The binder covers a surface made mostly of helices, with adjoining loops and strands, on an AraC family transcriptional regulator from Eubacteriales. Glycines leave room on these helices for side chains to approach closely, and acidic, basic and nonpolar residues lie around them.

Target sequence, possibly a single domain of the protein: MMFKGIGRTFSTENDQQYETIGAFWDELAAKYGRANLQGLGYGWTNRSIEYVIGLIDGEIDGADRTVELPDTGWVTVRGKTADLGKIYEKIYQEGRLSNEIERFTDSGDCEIMYRR

Starting minibinder, 84 residues: SELEEEFRQGLDEIKDAYENGETTDEETREAQLALLRDFAARFPDGDPRKARFERAIRFIEESGIEVLFLFAYLWKIRRYLFKD

Backbone model:
Amino acid sequence: MMFKGIGRTFSTENDQQYETIGAFWDELAAKYGRANLQGLGYGWTNRSIEYVIGLIDGEIDGADRTVELPDTGWVTVRGKTADLGKIYEKIYQEGRLSNEIERFTDSGDCEIMYRR
Amino acid sequence: SELEEEFRQGLDEIKDAYENGETTDEETREAQLALLRDFAARFPDGDPRKARFERAIRFIEESGIEVLFLFAYLWKIRRYLFKD
């Protein structure tokens, strides 16, 4: 499957990605509506993460990155957006990830798809 | 640490009140800020932890991010906030 969107590289030094990716989400959510977007995290190094905001099998205006992803091996976790931090904490207790895809509804629900 | 555990419990109490309909978005945002300010005050000037809490306070004050995502943000950065 193909994930297409606007991509940026974010520093993970001092956990700053939680602010800078958050700001990136707010920028695009203001333009397109958060419920109409998905976020892809991939390509971690010890100092950075790649993050793309866009769509699976779709495209937003201004898309500048396409990431080919496996069609299989995905695990899906659903929950409340307010619990997102706890959801990831449990996911990371089981091991590292190769990919994560985030989706949020207007009703305060989230869906996290991930691969190891 | 005992402080990080206390922070986590405070954050959970704010979240539970919000999810139970006991607080509005504005009341919740103010509670999140009050929690951060309480912990910032526990550290002396010059302590890196105080600076990290103050940075988080400024981020929230300056951002338009919804309280639902602020819960996730605060949960995710809590280890960094208390890092020696």
């Amino acid at each position: 499957m193909m994930f297409k969107g606007i991509g940026r590289t974010f520093s993970t030094e001092n956990d700053q990605q939680y602010e800078t990716i958050g700001a990136f989400w707010d920028e695009l959510a203001a333009k397109y509506g958060r419920a109409n977007l998905q976020g892809l995290g991939y390509g971690w190094t010890n100092r950075s993460i790649e993050y793309v905001i866009g769509l699976i099998d779709g495209e937003i205006d201004g898309a500048d990155r396409t990431v080919e992803l496996p069609d299989t091996g995905w695990v899906t976790v659903r929950g409340k957006t307010a619990d997102l931090g706890k959801i990831y904490e449990k996911i990371y207790q089981e091991g590292r990830l190769s990919n994560e895809i985030e989706r949020f509804t207007d009703s305060g629900d989230c869906e996290i798809m991930y691969r190891r | 640490s005992e402080l990080e555990e206390e922070f986590r419990q405070g954050l959970d109490e704010i979240k539970d009140a919000y999810e139970n309909g006991e607080t509005t978005d504005e009341e919740t945002r103010e509670a999140q800020l009050a929690l951060l300010r309480d912990f910032a005050a526990r550290f002396p000037d010059g302590d890196p932890r105080k600076a990290r809490f103050e940075r988080a306070i400024r981020f929230i004050e300056e951002s338009g991010i919804e309280v639902l995502f602020l819960f996730a943000y605060l949960w995710k950065i809590r280890r960094y906030l208390f890092k020696d």

Every structure and binding outcome here is a computed prediction, untested by experiment. Each round makes a substitution in the reference, meaning the best design so far, beginning with the starting minibinder. Substituted residues always belong to the binder.

## Round 1: W75->F

W75, on binder helix 4, lies against target G85, K86 and E89 and hydrogen-bonds to E89. Does W75->F gain or lose affinity?

It gains predicted affinity and becomes the reference. Phenylalanine covers the same residues without the hydrogen bond, suggesting that the smaller, nonpolar ring fits better over G85. Elsewhere, binder R55 gains a hydrogen bond to the target's N14 backbone, which may contribute, while binder R8 comes near the like charge of target K86.

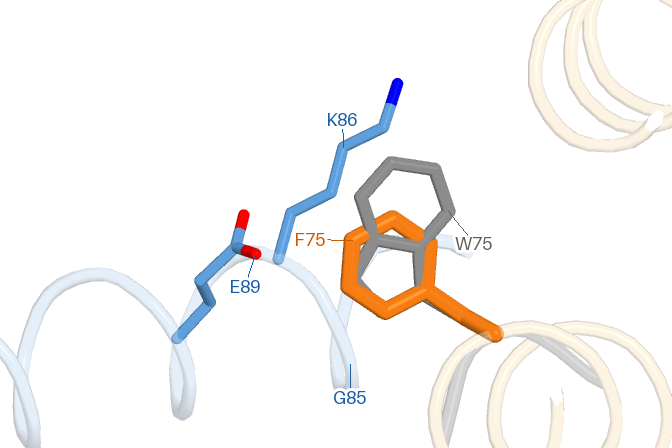
W75->F beside target G85, K86 and E89, with the old side chain gray, the new one orange and target residues blue. These views use one predicted model apiece and draw its polar contacts as dashes; the text goes by what most predictions agree on, which may be fewer bonds.

## Round 2: L68->P

L68, on helix 4, rests against target T81 and A82. How does L68->P compare with the reference?

It matches the reference closely in predicted affinity, so leucine stays. Proline touches the same residues. It often disrupts helices, but is probably tolerated here because it sits near the start of one.

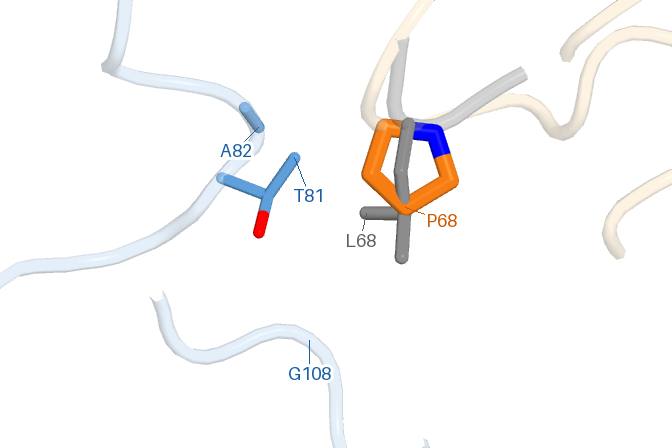
L68->P with target T81, A82 and G108.

## Round 3: I65->V

I65, in a binder loop, contacts target G22 and D26. Does I65->V improve or worsen binding?

Neither: the prediction is neutral, and isoleucine remains. The shorter valine only grazes G22 and D26, which suggests that isoleucine's nonpolar contact there contributes little.

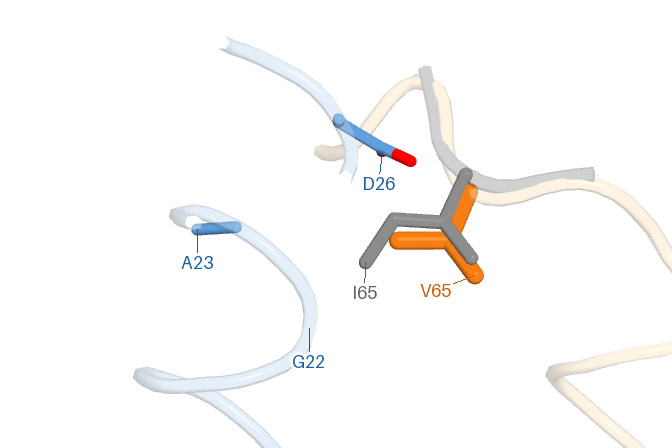
I65->V with target G22, A23 and D26.

## Round 4: F75->Y

F75 covers target G85, K86 and E89. Is F75->Y a favorable change for binding?

No, it is predicted to be unfavorable, and phenylalanine is kept. Tyrosine touches G85 and K86 but loses E89, and binder K76 loses contact with target G85. The added hydroxyl may be hard to accommodate, nudging both the ring and its neighbor out of place.

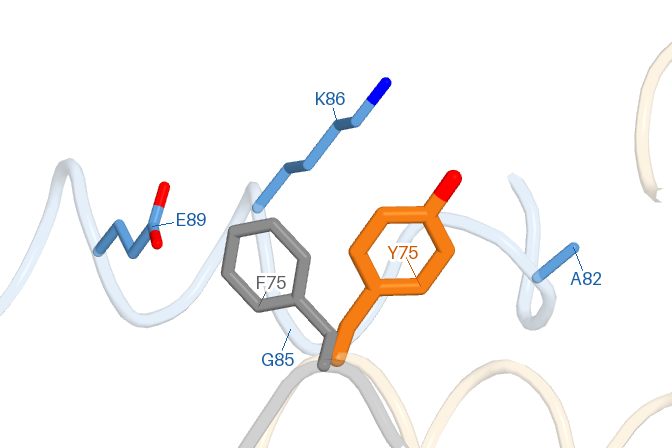
F75->Y with target A82, G85, K86 and E89.

## Round 5: I65->R

The loop residue I65 still sits against target G22 and D26. Is I65->R an upgrade over the reference?

Yes, it is a predicted upgrade and is carried forward. Arginine preserves those contacts and adds a salt bridge to D26. That pairing probably outweighs its closeness to the positive target R34, and offers something neither isoleucine nor valine can.

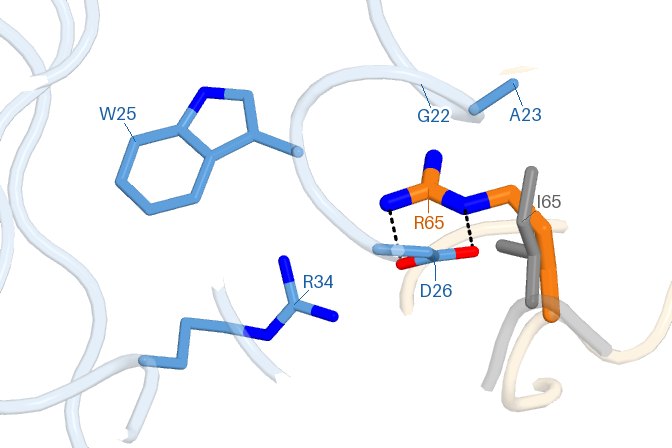
I65->R with target G22, A23, W25, D26 and R34.

## Round 6: F69->D

F69, on helix 4, nestles against target R34, T81 and F104. Is affinity gained or lost with F69->D?

A great deal of predicted affinity is lost, and F69 stays. The variant cannot be placed reliably on the target, so its contacts are unknown. A short, charged side chain probably cannot fill the ring's space and is costly to bury beside F104.

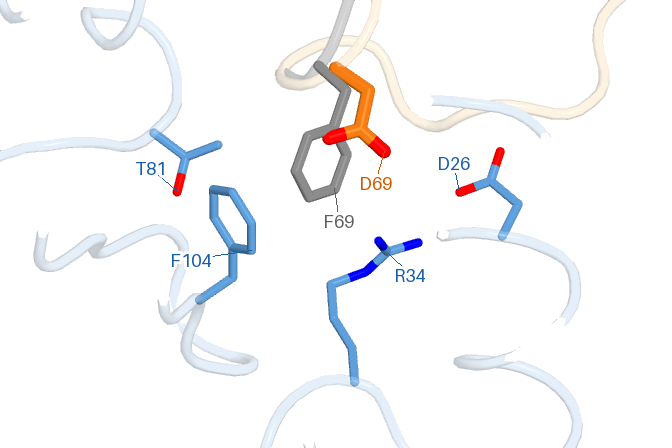
F69->D, with the variant laid onto the earlier design's pose, beside target D26, R34, T81 and F104.

## Round 7: F71->L

F71, also on helix 4, touches target A82. How does F71->L measure up to the reference?

It falls far short in the prediction and is dropped. No dependable bound arrangement emerges. The contact with A82 hardly explains so large an effect, though the ring may also support the binder's own fold.

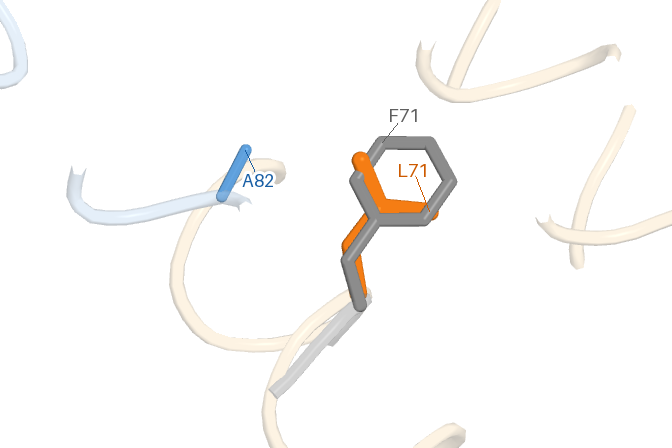
F71->L with target A82.

## Round 8: L68->P

In the present reference, which carries R65, L68 touches only target T81. Does L68->P improve or worsen binding in this setting?

Predicted binding is about the same, and leucine is retained. Proline contacts target T81 and A82, and binder K76 reaches target L84. These additions bring no evident benefit, but the helix again accepts proline.

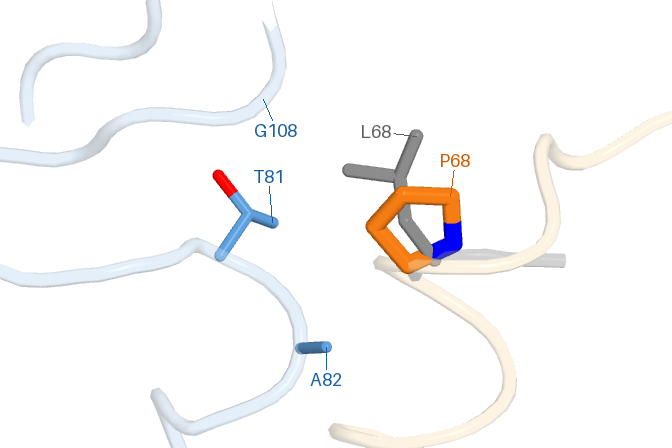
L68->P beside target T81, A82 and G108.

## Round 9: K15->H

K15, on helix 1, touches target A82 and forms a salt bridge with D83, close to the target's similarly charged K86. Is K15->H favorable?

It is predicted to be neither favorable nor harmful, so lysine stays. Histidine lies against A82 and D83 and hydrogen-bonds to D83, while binder I77 picks up target D15. Relief from repulsion by K86 may roughly offset the lost salt bridge.

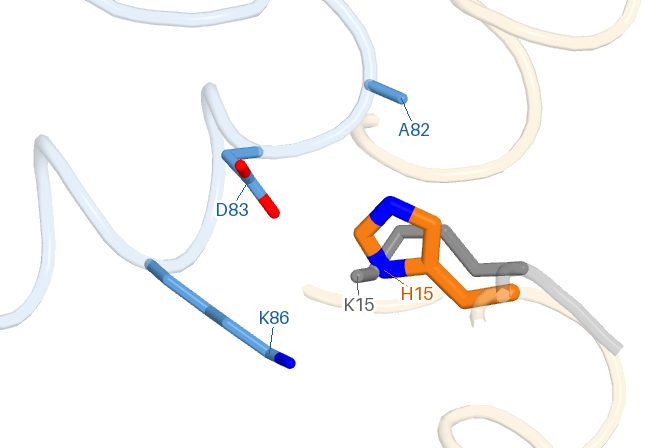
K15->H with target A82, D83 and K86.

## Round 10: R79->K

R79, on helix 4, pairs with target E89 in the starting design but has no stable target partner in the reference. Is R79->K an upgrade?

No, the prediction makes it a sideways move, and arginine remains. Lysine finds no lasting contact either, so exchanging these positive side chains probably leaves the interface much as it is.

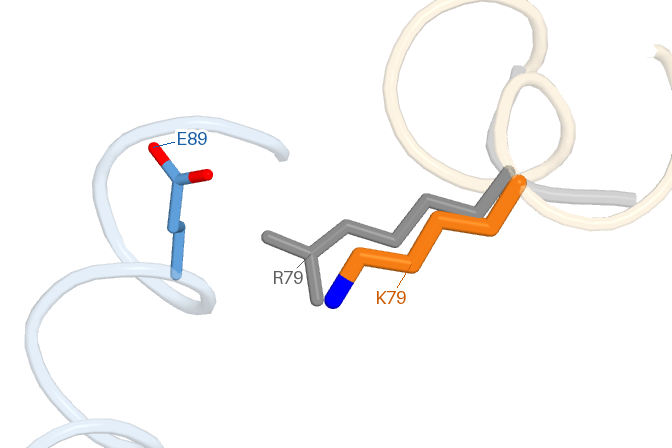
R79->K with target E89.

## Round 11: K15->Q

K15 still touches target A82 and pairs with D83, with the target's positive K86 nearby. Does K15->Q gain or lose affinity?

It gains predicted affinity and joins F75 and R65 in the reference. Glutamine hydrogen-bonds to D83 and gives up A82, while binder K76 gains contact with target L84. Removing repulsion probably helps, but histidine also does that and bonds to D83 without a gain. Glutamine's flexibility may allow better geometry, though the contacts do not settle this.

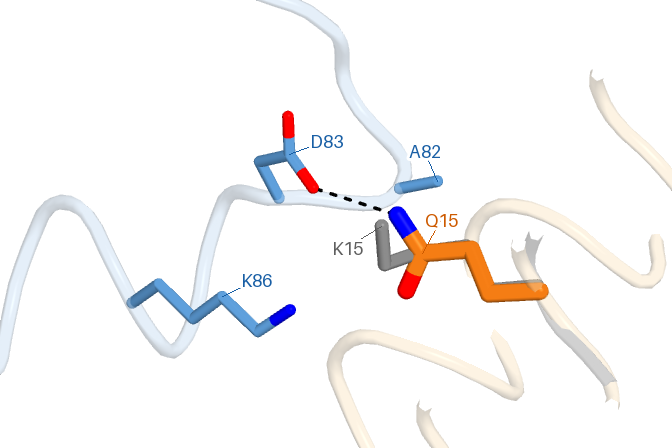
K15->Q with target A82, D83 and K86.

## Round 12: F75->R

The F75 ring lies across target G85, K86 and E89. How does F75->R compare with the reference?

Its predicted binding falls far short, so F75 is kept. The variant has no trustworthy placement on the target. Although arginine could in principle pair with E89, it likely sacrifices the ring's fit over G85 and brings positive charge toward K86.

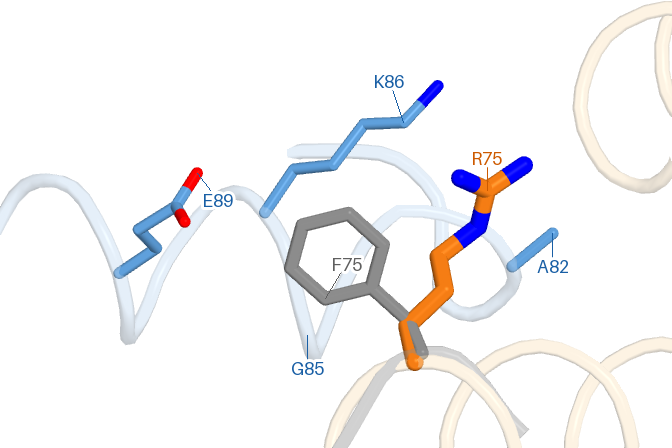
F75->R, with the variant laid onto the earlier design's pose, beside target A82, G85, K86 and E89.

## Round 13: K76->L

K76, on helix 4, runs alongside target Y18, L84, G85 and Y88. Does K76->L improve or worsen binding?

Neither, as modelled, and lysine stays. Leucine keeps Y18 and G85 but loses L84 and Y88, while binder I77 gains target D15. The positive charge at this position therefore seems dispensable.

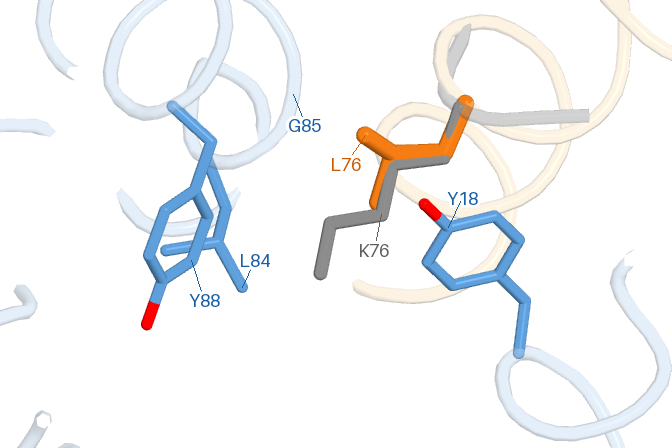
K76->L with target Y18, L84, G85 and Y88.

## Round 14: K76->R

K76 has the same target neighbors: Y18, L84, G85 and Y88. Is K76->R a favorable change?

It is neutral in the prediction and is not adopted. Arginine touches Y18, G85 and Y88 but misses L84. Lysine, leucine and arginine all reach Y18 and G85, which may be what this position mainly needs.

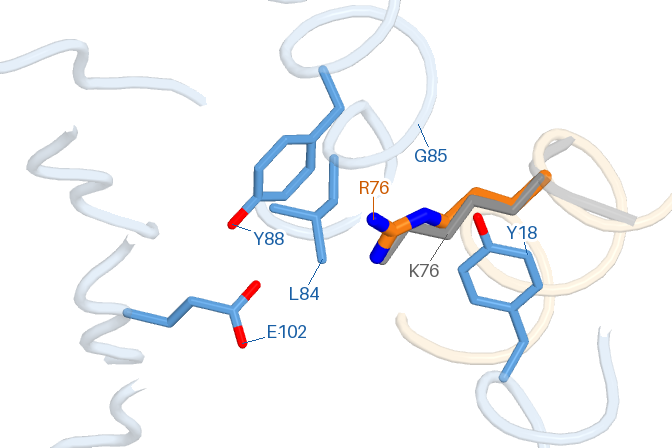
K76->R with target Y18, L84, G85, Y88 and E102.

## Round 15: E19->D

The binder's E19, on helix 1, sits near the like charge of target D83. Is E19->D an upgrade?

No, it is a sideways move in computed binding, and glutamate remains. The shorter aspartate is no longer close to D83 and just brushes target K80. The original repulsion is probably too weak to matter much.

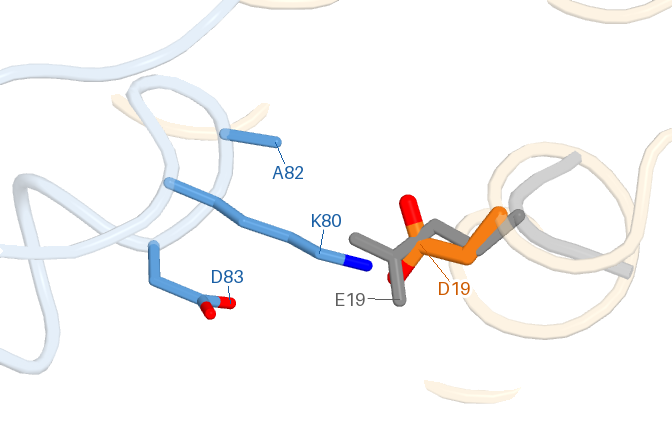
Binder E19->D with target K80, A82 and D83.

## Round 16: L68->Y

L68 now contacts target T81 and A82. Does L68->Y gain or lose affinity?

Neither gain nor loss is predicted, so leucine stays. Tyrosine keeps those contacts, reaches target G108 and hydrogen-bonds to the target's D106 backbone. Binder R79 gains a salt bridge with target D15, while binder K76 loses target Y88. The new polar bonds may do little more than replace bonds to water.

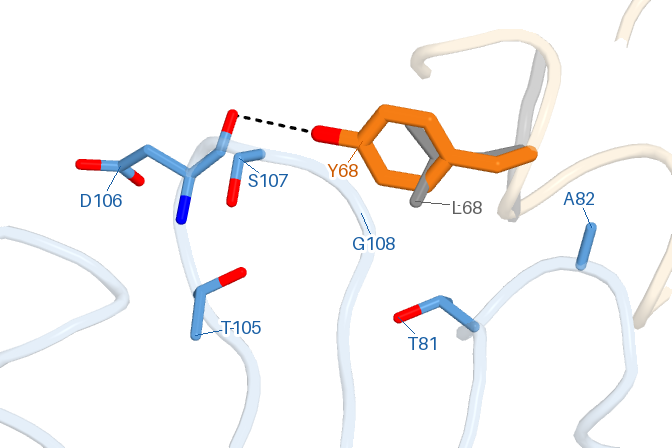
L68->Y with target T81, A82, T105, D106, S107 and G108.

## Round 17: F69->D

With Q15 in the binder, F69 still rests against target R34, T81 and F104. How does F69->D compare with this reference?

It again falls far short in predicted affinity and is discarded. The binder shifts on the target, and aspartate makes no stable contact. Binder R65 stops lying against target D26 and moves away from R34, while binder L68 loses target T81. The ring therefore appears to anchor its neighbors too.

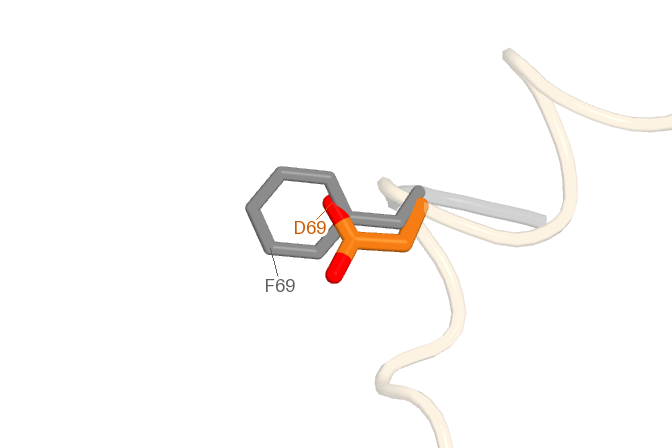
F69->D, with the old binder laid onto the new pose and no target residue near enough to draw.

## Round 18: L68->T

L68 lies against target T81 and A82. Does L68->T improve or worsen binding?

It looks neutral in the prediction, and the reference is unchanged. Threonine keeps only A82. Since proline and tyrosine also perform much like leucine, this side chain seems to contribute little.

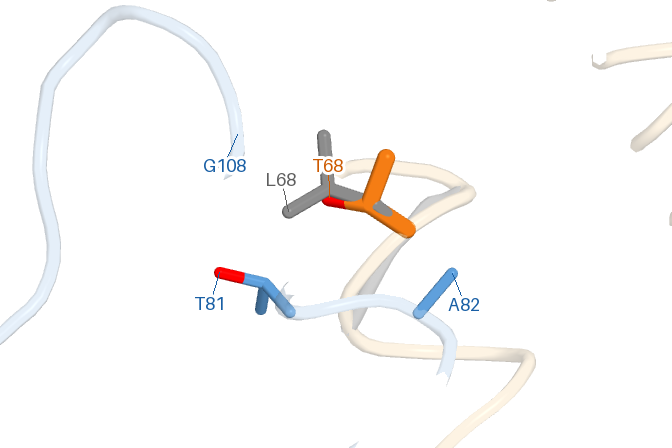
L68->T with target T81, A82 and G108.

## Round 19: Y73->W

Y73, on helix 4, leans on target Y18 and E19 and hydrogen-bonds to that glutamate. Is Y73->W favorable?

No, it is predicted to be strongly unfavorable, and tyrosine stays. Tryptophan touches the same residues but loses the hydrogen bond. Binder R55 also loses its bond to the target's N14 backbone, and binder R65 and K76 no longer lie against target D26 and Y88, respectively. The missing hydroxyl and the bulkier ring may both unsettle the interface.

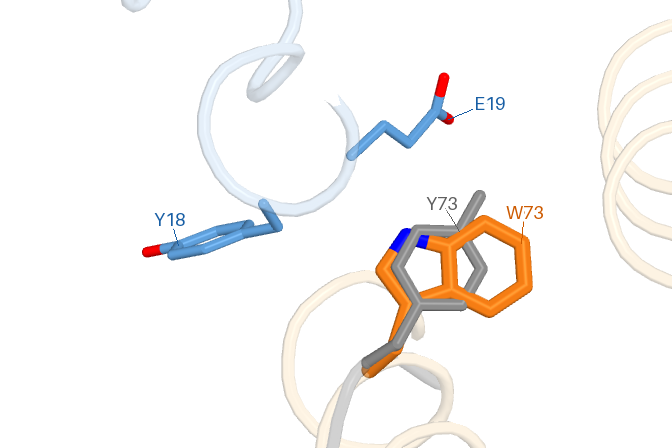
Y73->W with target Y18 and E19.

## The resulting design and what the target wants

The best design carries K15->Q + I65->R + W75->F. Its predicted binding is far better than the starting design's, and its interface is modelled with confidence.

Final sequence: SELEEEFRQGLDEIQDAYENGETTDEETREAQLALLRDFAARFPDGDPRKARFERAIRFIEESGREVLFLFAYLFKIRRYLFKD

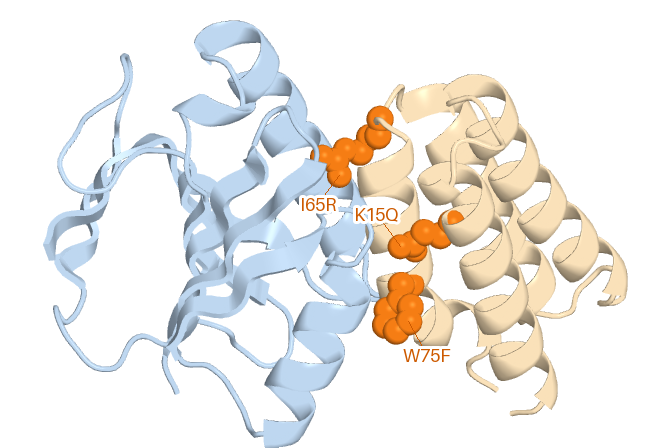
The whole final complex, with the target pale blue, the binder pale orange and side chains that differ from the start as orange spheres.

The predictions favor an interface carried by aromatic residues on binder helix 4. F69 sits against target R34, T81 and F104, F71 against target A82, and F75 over target G85, K86 and E89. Y73 meets target Y18 and hydrogen-bonds to target E19.

Around this core, they favor polar partners for the target's acids: arginine at binder position 65 for D26, and uncharged glutamine at 15 for D83. The final model also retains salt bridges from binder D12, R55 and R78 to target K86, E19 and E89, respectively, although no substitution tests them. Binder positions 19, 68, 76 and 79 accept the replacements tried without a predicted gain, even when contacts are added.

The predictions argue against putting charge in place of the core rings, as with aspartate at 69 or arginine at 75. Even conservative-looking choices there are disfavored: leucine at 71, tryptophan at 73, and tyrosine or tryptophan at 75.